User: An arginine stands beside a tyrosine in a largely helical site on my target, a Mycobacteriaceae protein containing an RNA polymerase sigma factor 70 region 4 type 2 domain. What does an antibody Fv need there?

Target: MSAFDDAALRYEAALRRLPDAHSLALRLRGAGVADEVICQYLQIEPEGLDSVLELARQKLDAELQKFPKP

Starting Fv: VH: QVQLQQSGAELMKPGASVKISCKATGYNFTSYLMEWVKQRPGHGLEWIGEIYPYSGRTNYNEKFKGKATFTADTSSNTAYMQLSSLTSEDSAVYYCARGFPGPYFTIDYWGQGTSVTVSS VL: DIKMTQSPSSMYASLGERVTITCKASQDISKYLSWFQQKPGKSPKTLIYRASNLEDGVPSRFSGSGSGQDYSLTISSLEYEDMGIYYCLQNRQLPYTFGSGTKLEIK

Predicted complex (target, then binder):
């Protein structure tokens, strides 16, 4: 298991702890889904997408910081 | 506020080894990847590899296998890179930087750099 | 390895000009591209991740775009503090690789 694969397990666990809309936003952006389609799934206007993604990233960082040290 | 504080400049002789430290503060050290990057004048930036401090697992750029060795001490939140069998080609500034895991991988915070000079 | 061809290697521009720097990947990198700024004597600073997402604290005059193999960084109105060297990085696959850099100077 590579360093990236191992880190990805923690990333996935953190995503599952986010509110569903934030988790969905990050998953769709990570999959390369077009911004217009992401906005349709989130039911938001295009000019709001960057703010939603930034908030979602901030919540993800907070969840990653909650993992206990080994 | 995320900070990565690297050890000071090193003047080394050919054939020696050097160990650069990178102390992390302001975030959970074990939840992120630590990246290592080399910068030589005229050669730009080169990715050396990464370590996941939680598990100690690593990925090395094949170019640097046998040259660089990464470790991490989770009790002191410090990552290390050792460079072995130093030559003049190893003279560079070396950075540690935080890697964000997952599909949004990015390098978001950089250390201040550690200058290594190898002279005869 | 994915080769990143960055252009131009250097340029001069006037204050207030629109500046565009490009990176072309040797294969599709699916927007796994970051942009970094390195001011003289400083460490690199992340400007943009995932091709178009502004890092926290980066001025809004910076923007990124592109898909597939072709990416660009744009400064809508150049300011004196924007002088430095700009690098792209692909993180689509190992080993991660940087562009050769673009030195931006004010004329």
């Amino acid at each position: 298991m590579s360093a990236f694969d191992d880190a990805a397990l923690r990333y996935e666990a953190a995503l599952r702890r986010l509110p569903d809309a934030h988790s969905l936003a990050l998953r769709l952006r990570g999959a390369g889904v077009a911004d217009e389609v992401i906005c349709q799934y989130l039911q938001i206007e295009p000019e709001g997408l960057d703010s939603v993604l930034e908030l979602a990233r901030q919540k993800l960082d907070a969840e990653l910081q909650k993992f206990p040290k080994p | 506020q995320v900070q990565l504080q690297q050890s000071g400049a090193e003047l080394m002789k050919p054939g020696a080894s050097v160990k650069i430290s990178c102390k992390a503060t302001g975030y959970n050290f074990t939840s992120y990847l630590m990246e290592w990057v080399k910068q030589r004048p005229g050669h730009g930036l080169e990715w050396i590899g990464e370590i996941y401090p939680y598990s100690g697992r690593t990925n090395y750029n094949e170019k640097f296998k046998g040259k660089a060795t990464f470790t991490a001490d989770t009790s002191s939140n410090t990552a290390y890179m050792q460079l072995s069998s130093l030559t003049s080609e190893d003279s560079a500034v070396y950075y540690c930087a935080r890697g964000f895991p997952g599909p949004y991988f990015t390098i978001d915070y950089w250390g201040q750099g550690t200058s290594v000079t190898v002279s005869s | 390895d994915i080769k990143m061809t960055q252009s131009p290697s250097s340029m001069y521009a006037s204050l207030g000009e629109r500046v565009t720097i490009t990176c072309k990947a040797s294969q599709d990198i699916s927007k796994y591209l970051s942009w970094f700024q390195q001011k003289p004597g400083k460490s690199p600073k992340t400007l943009i991740y995932r091709a178009s997402n502004l890092e926290d604290g980066v001025p809004s005059r910076f923007s990124g775009s592109g898909s597939g193999q072709d990416y660009s960084l744009t400064i809508s109105s150049l300011e004196y503090e924007d002088m430095g060297i700009y690098y792209c990085l692909q993180n689509r696959q190992l080993p991660y690789t940087f562009g050769s850099g673009t030195k931006l100077e004010i004329k």

Advisor: Every structure and binding outcome here is computed, not measured. Each trial is compared with the baseline, the best design so far. Binder residues carry VH or VL, and the rest are the target's. Numbering is sequential along each chain.

User: Does VH Arg57Lys with VL Asp56Arg strengthen the hold on the target?

Advisor: The starting Fv has no reliable pose, so its contacts are unknown. Predicted binding stays roughly where it was. The variant cannot be placed either, and the baseline stands.

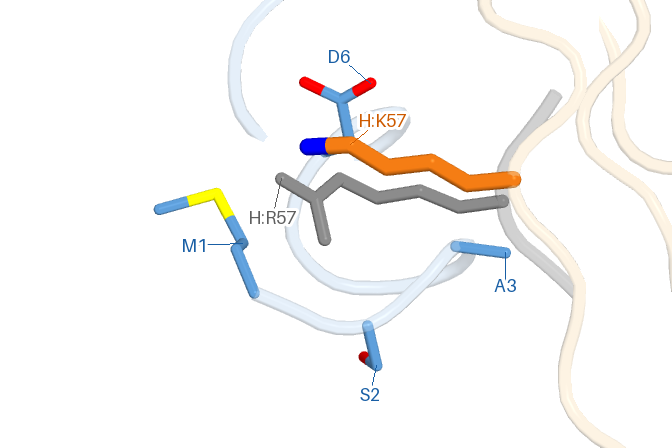
VH Arg57Lys, old side chain gray and new orange, with target Met1, Ala3 and Asp6 in blue. In every panel, a dashed line is a polar contact in that particular model; the description keeps to bonds found in a majority of the models.

User: So if I introduce VH Pro101Gln and VL Arg50Glu, does binding go down?

Advisor: Yes, it is predicted to drop. With neither pose dependable, contacts cannot explain why.

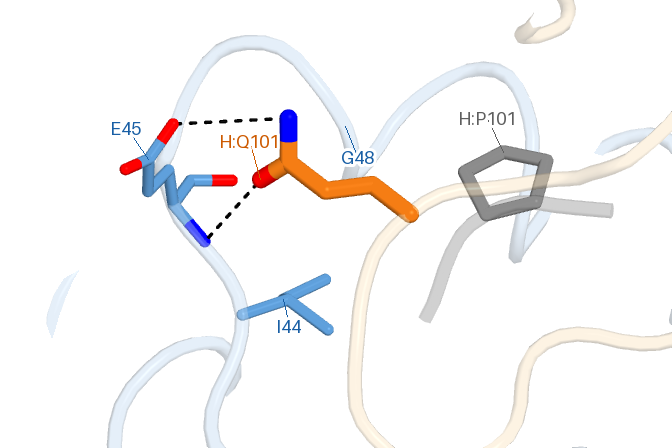
VH Pro101Gln with target Ile44, Glu45 and Gly48.

User: Do VH Ser31Asn and VH Phe105Tyr leave the target bound more firmly?

Advisor: Yes, far more firmly in the prediction, and a clear pose emerges. VH Asn31, in CDR-H1, hydrogen-bonds to Arg10, Asp61 and Gln65, bonds to Tyr11 through its own backbone, and rests against Leu64. VH Tyr105 meets Phe4. An amide both donates and accepts hydrogen bonds, which plausibly suits this polar cluster, though neither mutation is tested alone. Both enter the baseline.

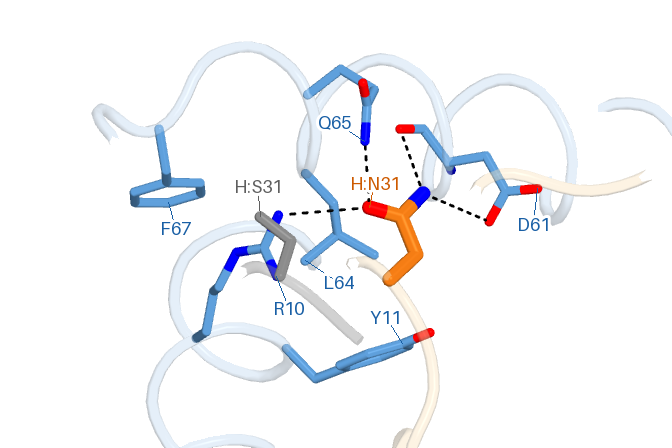
VH Ser31Asn with target Arg10, Tyr11, Asp61 and Gln65.

User: How does reverting with VH Asn31Ser, plus VH Pro101Leu, affect recognition?

Advisor: The asparagine ties that cluster together, while the proline lies against Phe4, Ala7 and Tyr11. Predicted recognition suffers badly, and the pose becomes uncertain. Serine may be too short to bridge the cluster, but losing proline could also matter.

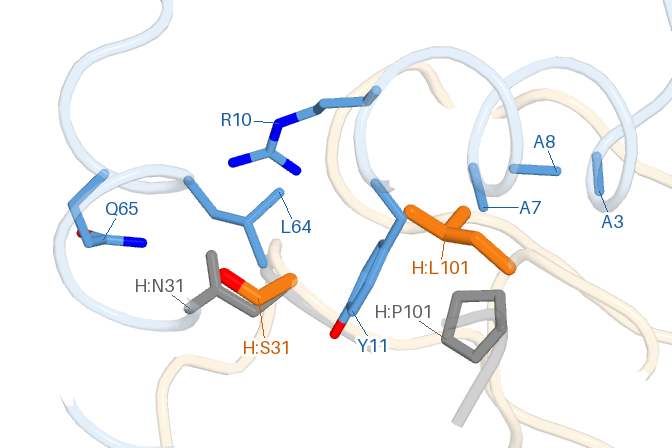
VH Asn31Ser and VH Pro101Leu with target Ala7, Arg10 and Tyr11.

User: At those same positions, do VH Asn31Leu and VH Pro101Tyr strengthen the hold?

Advisor: No, modelled binding gets far weaker, with no settled pose. Leucine is about asparagine's size but lacks its polar groups, and tyrosine may crowd the proline's spot.

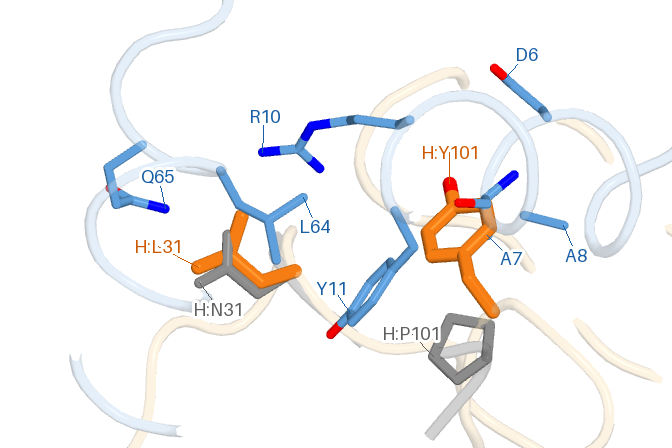
VH Asn31Leu and VH Pro101Tyr with target Ala7, Arg10 and Tyr11.

User: If I make VH Ser55Phe and VH Phe100Val, does binding fall?

Advisor: The serine hydrogen-bonds to Asp6, and the phenylalanine sits against the target's Tyr11, Arg57 and Leu60. Predicted binding falls steeply. Neither replacement keeps a steady contact, the pose shifts, and VH Tyr54 stops packing against Pro68. The lost hydroxyl, the lost ring or both could be responsible.

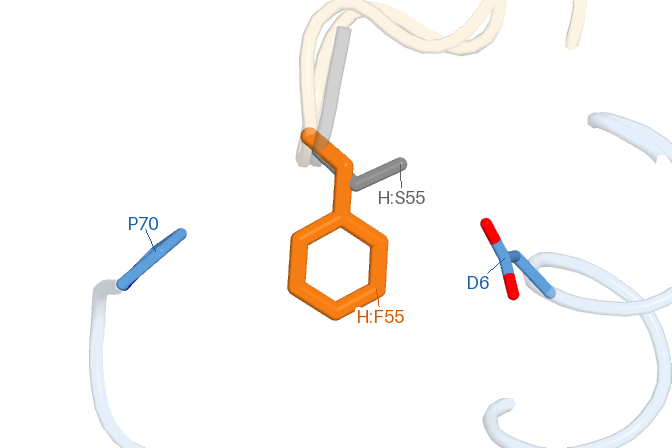
VH Ser55Phe with target Asp6 and Pro70.

User: Is the target held more firmly with VH Tyr32Leu and VH Tyr52Leu?

Advisor: VH Tyr32 hydrogen-bonds to the target's Arg57 and Asp61. VH Tyr52 covers Ala3, Asp6 and Ala7 and hydrogen-bonds to Arg10. The predicted hold is far less firm, with no trustworthy pose. Leucine's side chain can make none of those bonds, a likely cause.

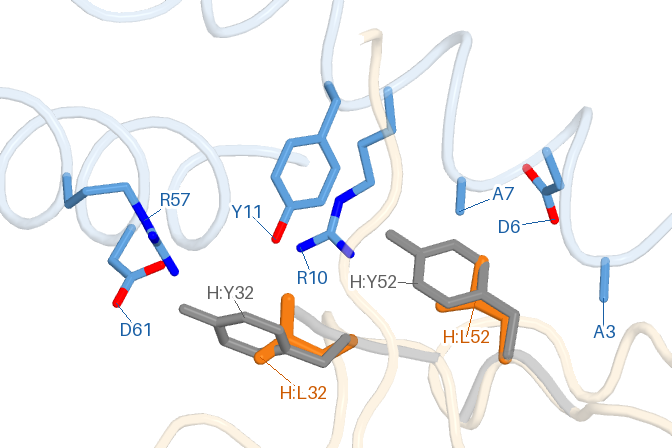
VH Tyr32Leu and VH Tyr52Leu with target Arg10, Arg57 and Asp61.

User: What does VH Arg57Phe do to recognition?

Advisor: This CDR-H2 arginine lies along Met1 and Ala3 and forms a salt bridge with Asp6. Computed recognition suffers greatly, leaving the placement unclear. A neutral ring probably cannot replace the charge pairing.

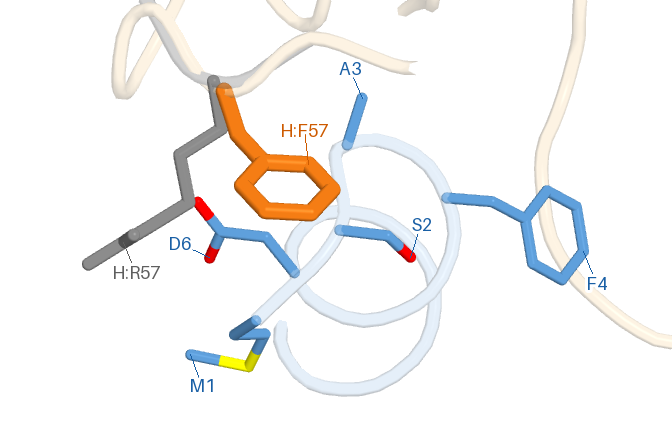
VH Arg57Phe with target Met1, Ala3 and Asp6.

User: Does VH Tyr52Ile with VL Tyr49Phe strengthen binding?

Advisor: VH Tyr52 spans the helix from Ala3 to Arg10, whereas framework VL Tyr49 only grazes Arg29. Binding is predicted to be far weaker, with no clear pose. The VH mutation has more contacts to lose, but the effects are not separated.

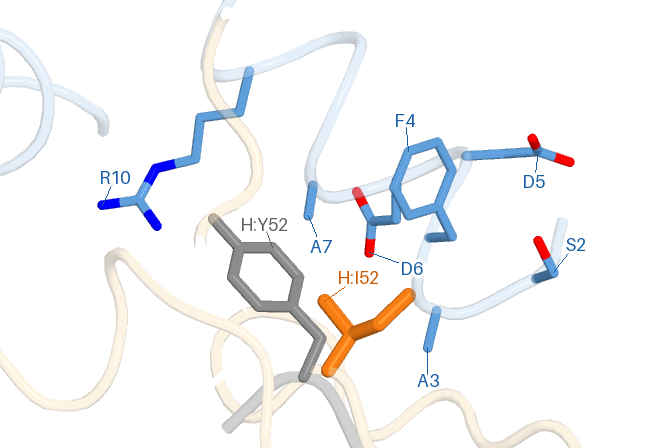
VH Tyr52Ile with target Ala3, Asp6, Ala7 and Arg10.

User: So if VH Asn31Tyr alone replaces the link between Arg10, Asp61 and Gln65, does binding go down?

Advisor: Yes, predicted binding drops sharply, and the pose is unresolved. This isolates the position: tyrosine probably is too bulky and cannot reproduce the amide's bonds. A need for both fit and polarity also agrees with the serine and leucine variants.

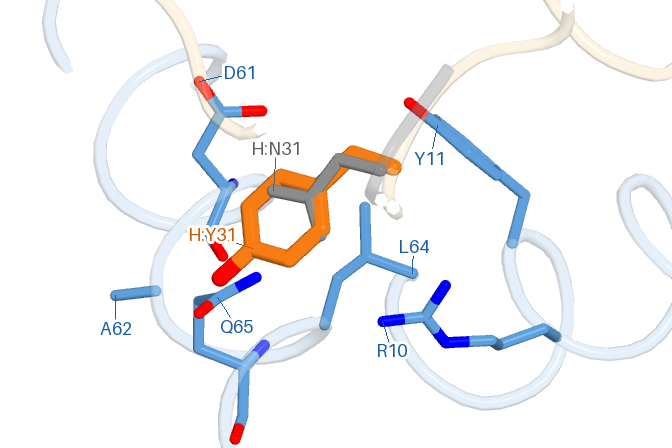
VH Asn31Tyr with target Arg10, Asp61 and Gln65.

User: I'm curious whether VH Asn31Phe with VH Pro103Val gives a firmer grip.

Advisor: The asparagine serves the polar cluster, and this proline touches Leu15, Leu26 and Arg27. The expected grip is far looser, without a dependable pose. Phenylalanine lacks the amide, and valine may also reshape CDR-H3.

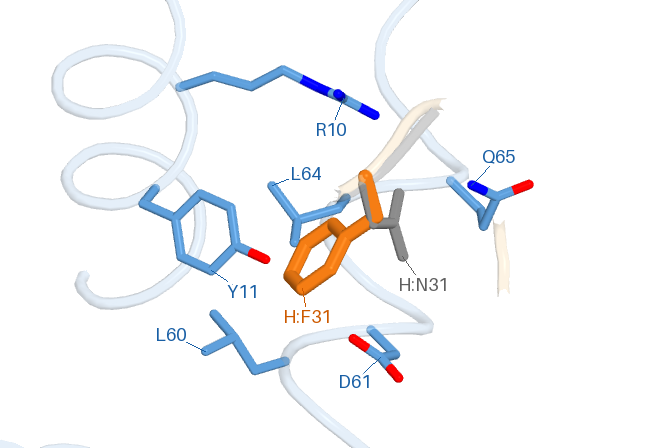
VH Asn31Phe with target Arg10, Asp61 and Leu64.

User: How does recognition respond to VH Leu33Trp?

Advisor: The leucine nestles against Ala3, Phe4 and Ala7. Recognition suffers in the prediction. Tryptophan keeps only Ala7, while VH Tyr52, VH Tyr54 and VH Arg57 each lose some packing, suggesting that its bulk nudges CDR-H2 away.

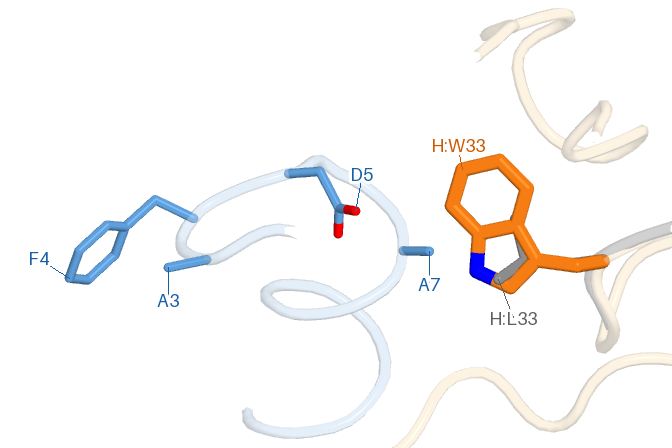
VH Leu33Trp with target Ala3, Phe4 and Ala7.

User: Does VH Tyr104Phe strengthen the hold?

Advisor: The tyrosine leans on Arg29 and Gly30. Predicted binding stays about the same, so the baseline keeps tyrosine. Phenylalanine touches Tyr11 and Gly30, and some other contacts rearrange. The hydroxyl appears dispensable.

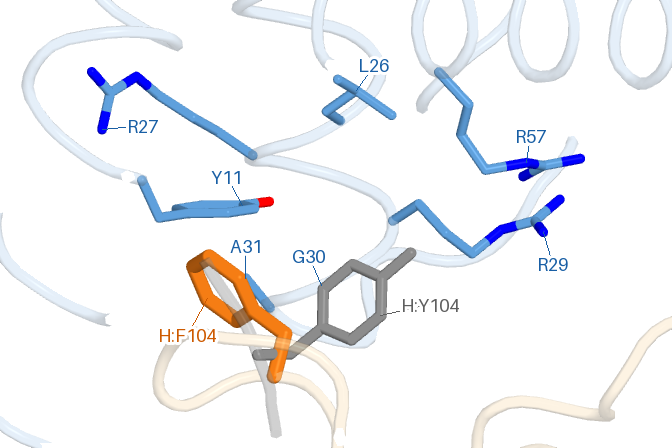
VH Tyr104Phe with target Tyr11, Arg29 and Gly30.

User: If I introduce VH Tyr54Asn, does binding drop?

Advisor: This tyrosine sits among Arg10, Phe67, Pro68 and Pro70 and hydrogen-bonds to the Pro68 backbone. Modelled binding drops heavily, and no convincing pose remains. Asparagine is probably too small to span the helix and the target's tail.

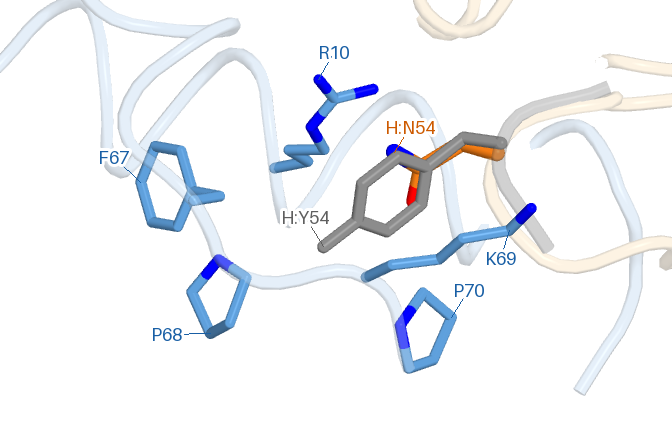
VH Tyr54Asn with target Arg10, Phe67, Pro68 and Pro70.

User: Do VH Asn28Tyr and VH Tyr52Gly leave the target more firmly bound?

Advisor: VH Asn28 touches Gln65, and VH Tyr52 lies along the first helix. The target is predicted to be far less firmly bound, in no definite pose. Glycine removes the ring's whole packing surface, although the new tyrosine may contribute too.

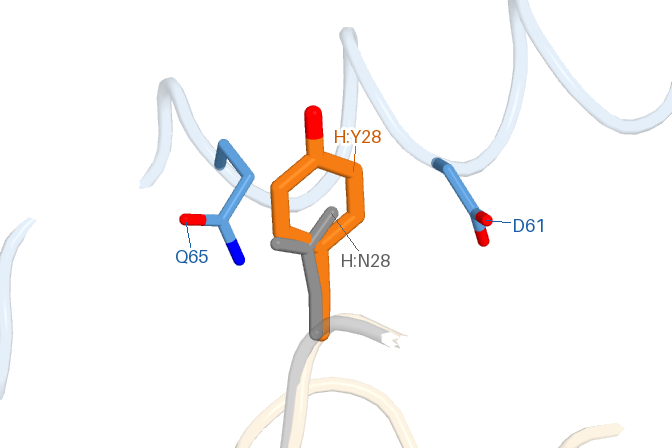
VH Asn28Tyr with target Asp61 and Gln65.

User: What happens to recognition with VH Tyr52Arg alone, replacing that ring beside Asp6 and Arg10?

Advisor: Predicted recognition suffers severely, and the binder cannot be placed reliably. Arg10 may repel the arginine, but the leucine, isoleucine and glycine variants suggest a broader need for tyrosine's flat ring, its hydroxyl or both.

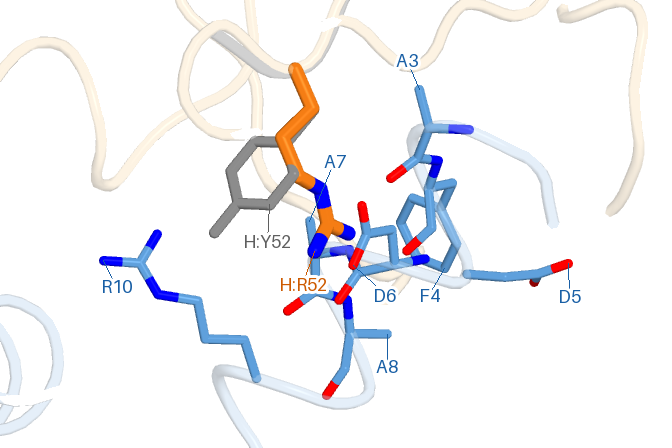
VH Tyr52Arg with target Asp6, Ala7 and Arg10.

User: Does VH Thr30Asp strengthen binding?

Advisor: The threonine only hydrogen-bonds to Arg10, through its own backbone. Yes, predicted binding strengthens. Aspartate keeps that bond and adds a hydrogen bond to Gln65 and a salt bridge with Lys69. These likely outweigh a lost bond between VL Asn53 and the Arg29 backbone. The mutation joins the baseline.

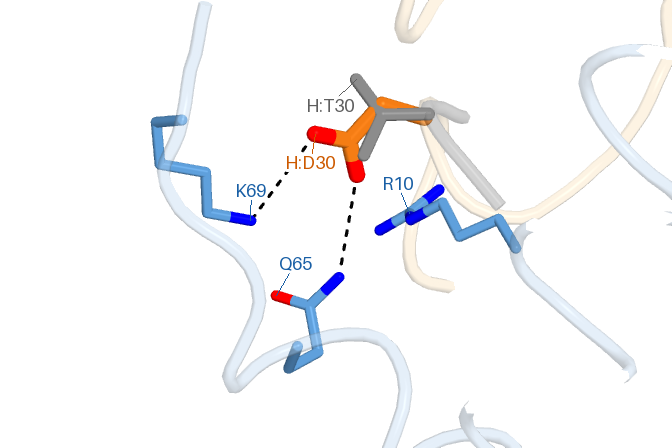
VH Thr30Asp with target Arg10, Gln65 and Lys69.

User: So with VH Tyr54Asn and VH Arg57Lys, does binding go down?

Advisor: The tyrosine links Arg10 to the tail, while the arginine pairs with Asp6 and hydrogen-bonds to the Met1 backbone. Yes, computed binding drops greatly, with the pose in doubt. Lysine keeps the charge, and since VH Tyr54Asn is damaging alone, it may explain the loss.

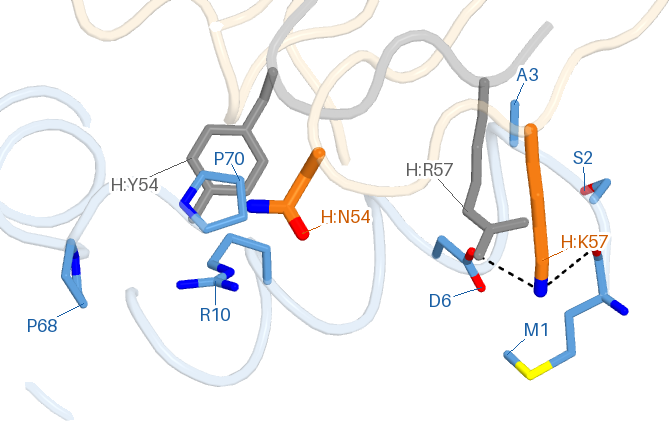
VH Tyr54Asn and VH Arg57Lys with target Met1, Asp6, Arg10 and Pro68.

User: Which design comes out best?

Advisor: The one carrying VH Thr30Asp, VH Ser31Asn and VH Phe105Tyr. It is predicted to bind far better than the start, with a confidently modelled interface.

Final Fv: VH: QVQLQQSGAELMKPGASVKISCKATGYNFDNYLMEWVKQRPGHGLEWIGEIYPYSGRTNYNEKFKGKATFTADTSSNTAYMQLSSLTSEDSAVYYCARGFPGPYYTIDYWGQGTSVTVSS VL: DIKMTQSPSSMYASLGERVTITCKASQDISKYLSWFQQKPGKSPKTLIYRASNLEDGVPSRFSGSGSGQDYSLTISSLEYEDMGIYYCLQNRQLPYTFGSGTKLEIK

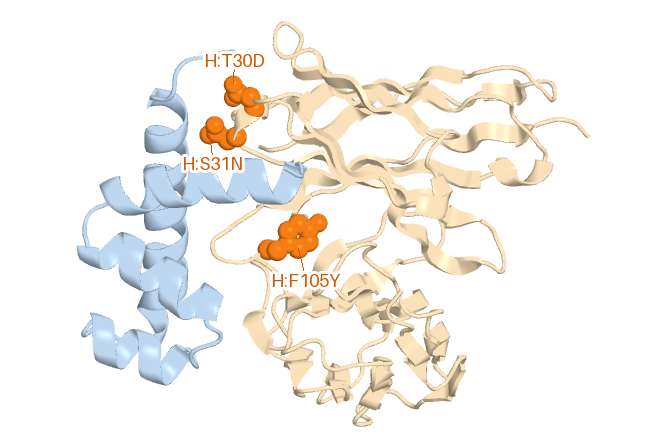
The whole final complex, target pale blue and binder pale orange, with mutated side chains as orange spheres.

User: What does this target want from a binder?

Advisor: The predictions favor an interface led by VH, with a polar CDR-H1: a compact amide at VH Asn31 joining Arg10, Asp61 and Gln65, and an acid at VH Asp30 facing Lys69. Along the first helix and the tail they favor rings at VH Tyr52 and VH Tyr54, a modest hydrophobic side chain at VH Leu33, and positive charge at VH Arg57 opposite Asp6.

VH Phe100, VH Pro101, VH Pro103 and VH Tyr105 supply packing, and VH Tyr32 and VH Ser55 add hydrogen bonds, though these are tested only in paired mutations. VH Tyr104 can spare its hydroxyl. The predictions argue against large rings in place of VH Asn31 or VH Leu33, against replacing the CDR-H2 tyrosines, and against removing the charge that meets Asp6.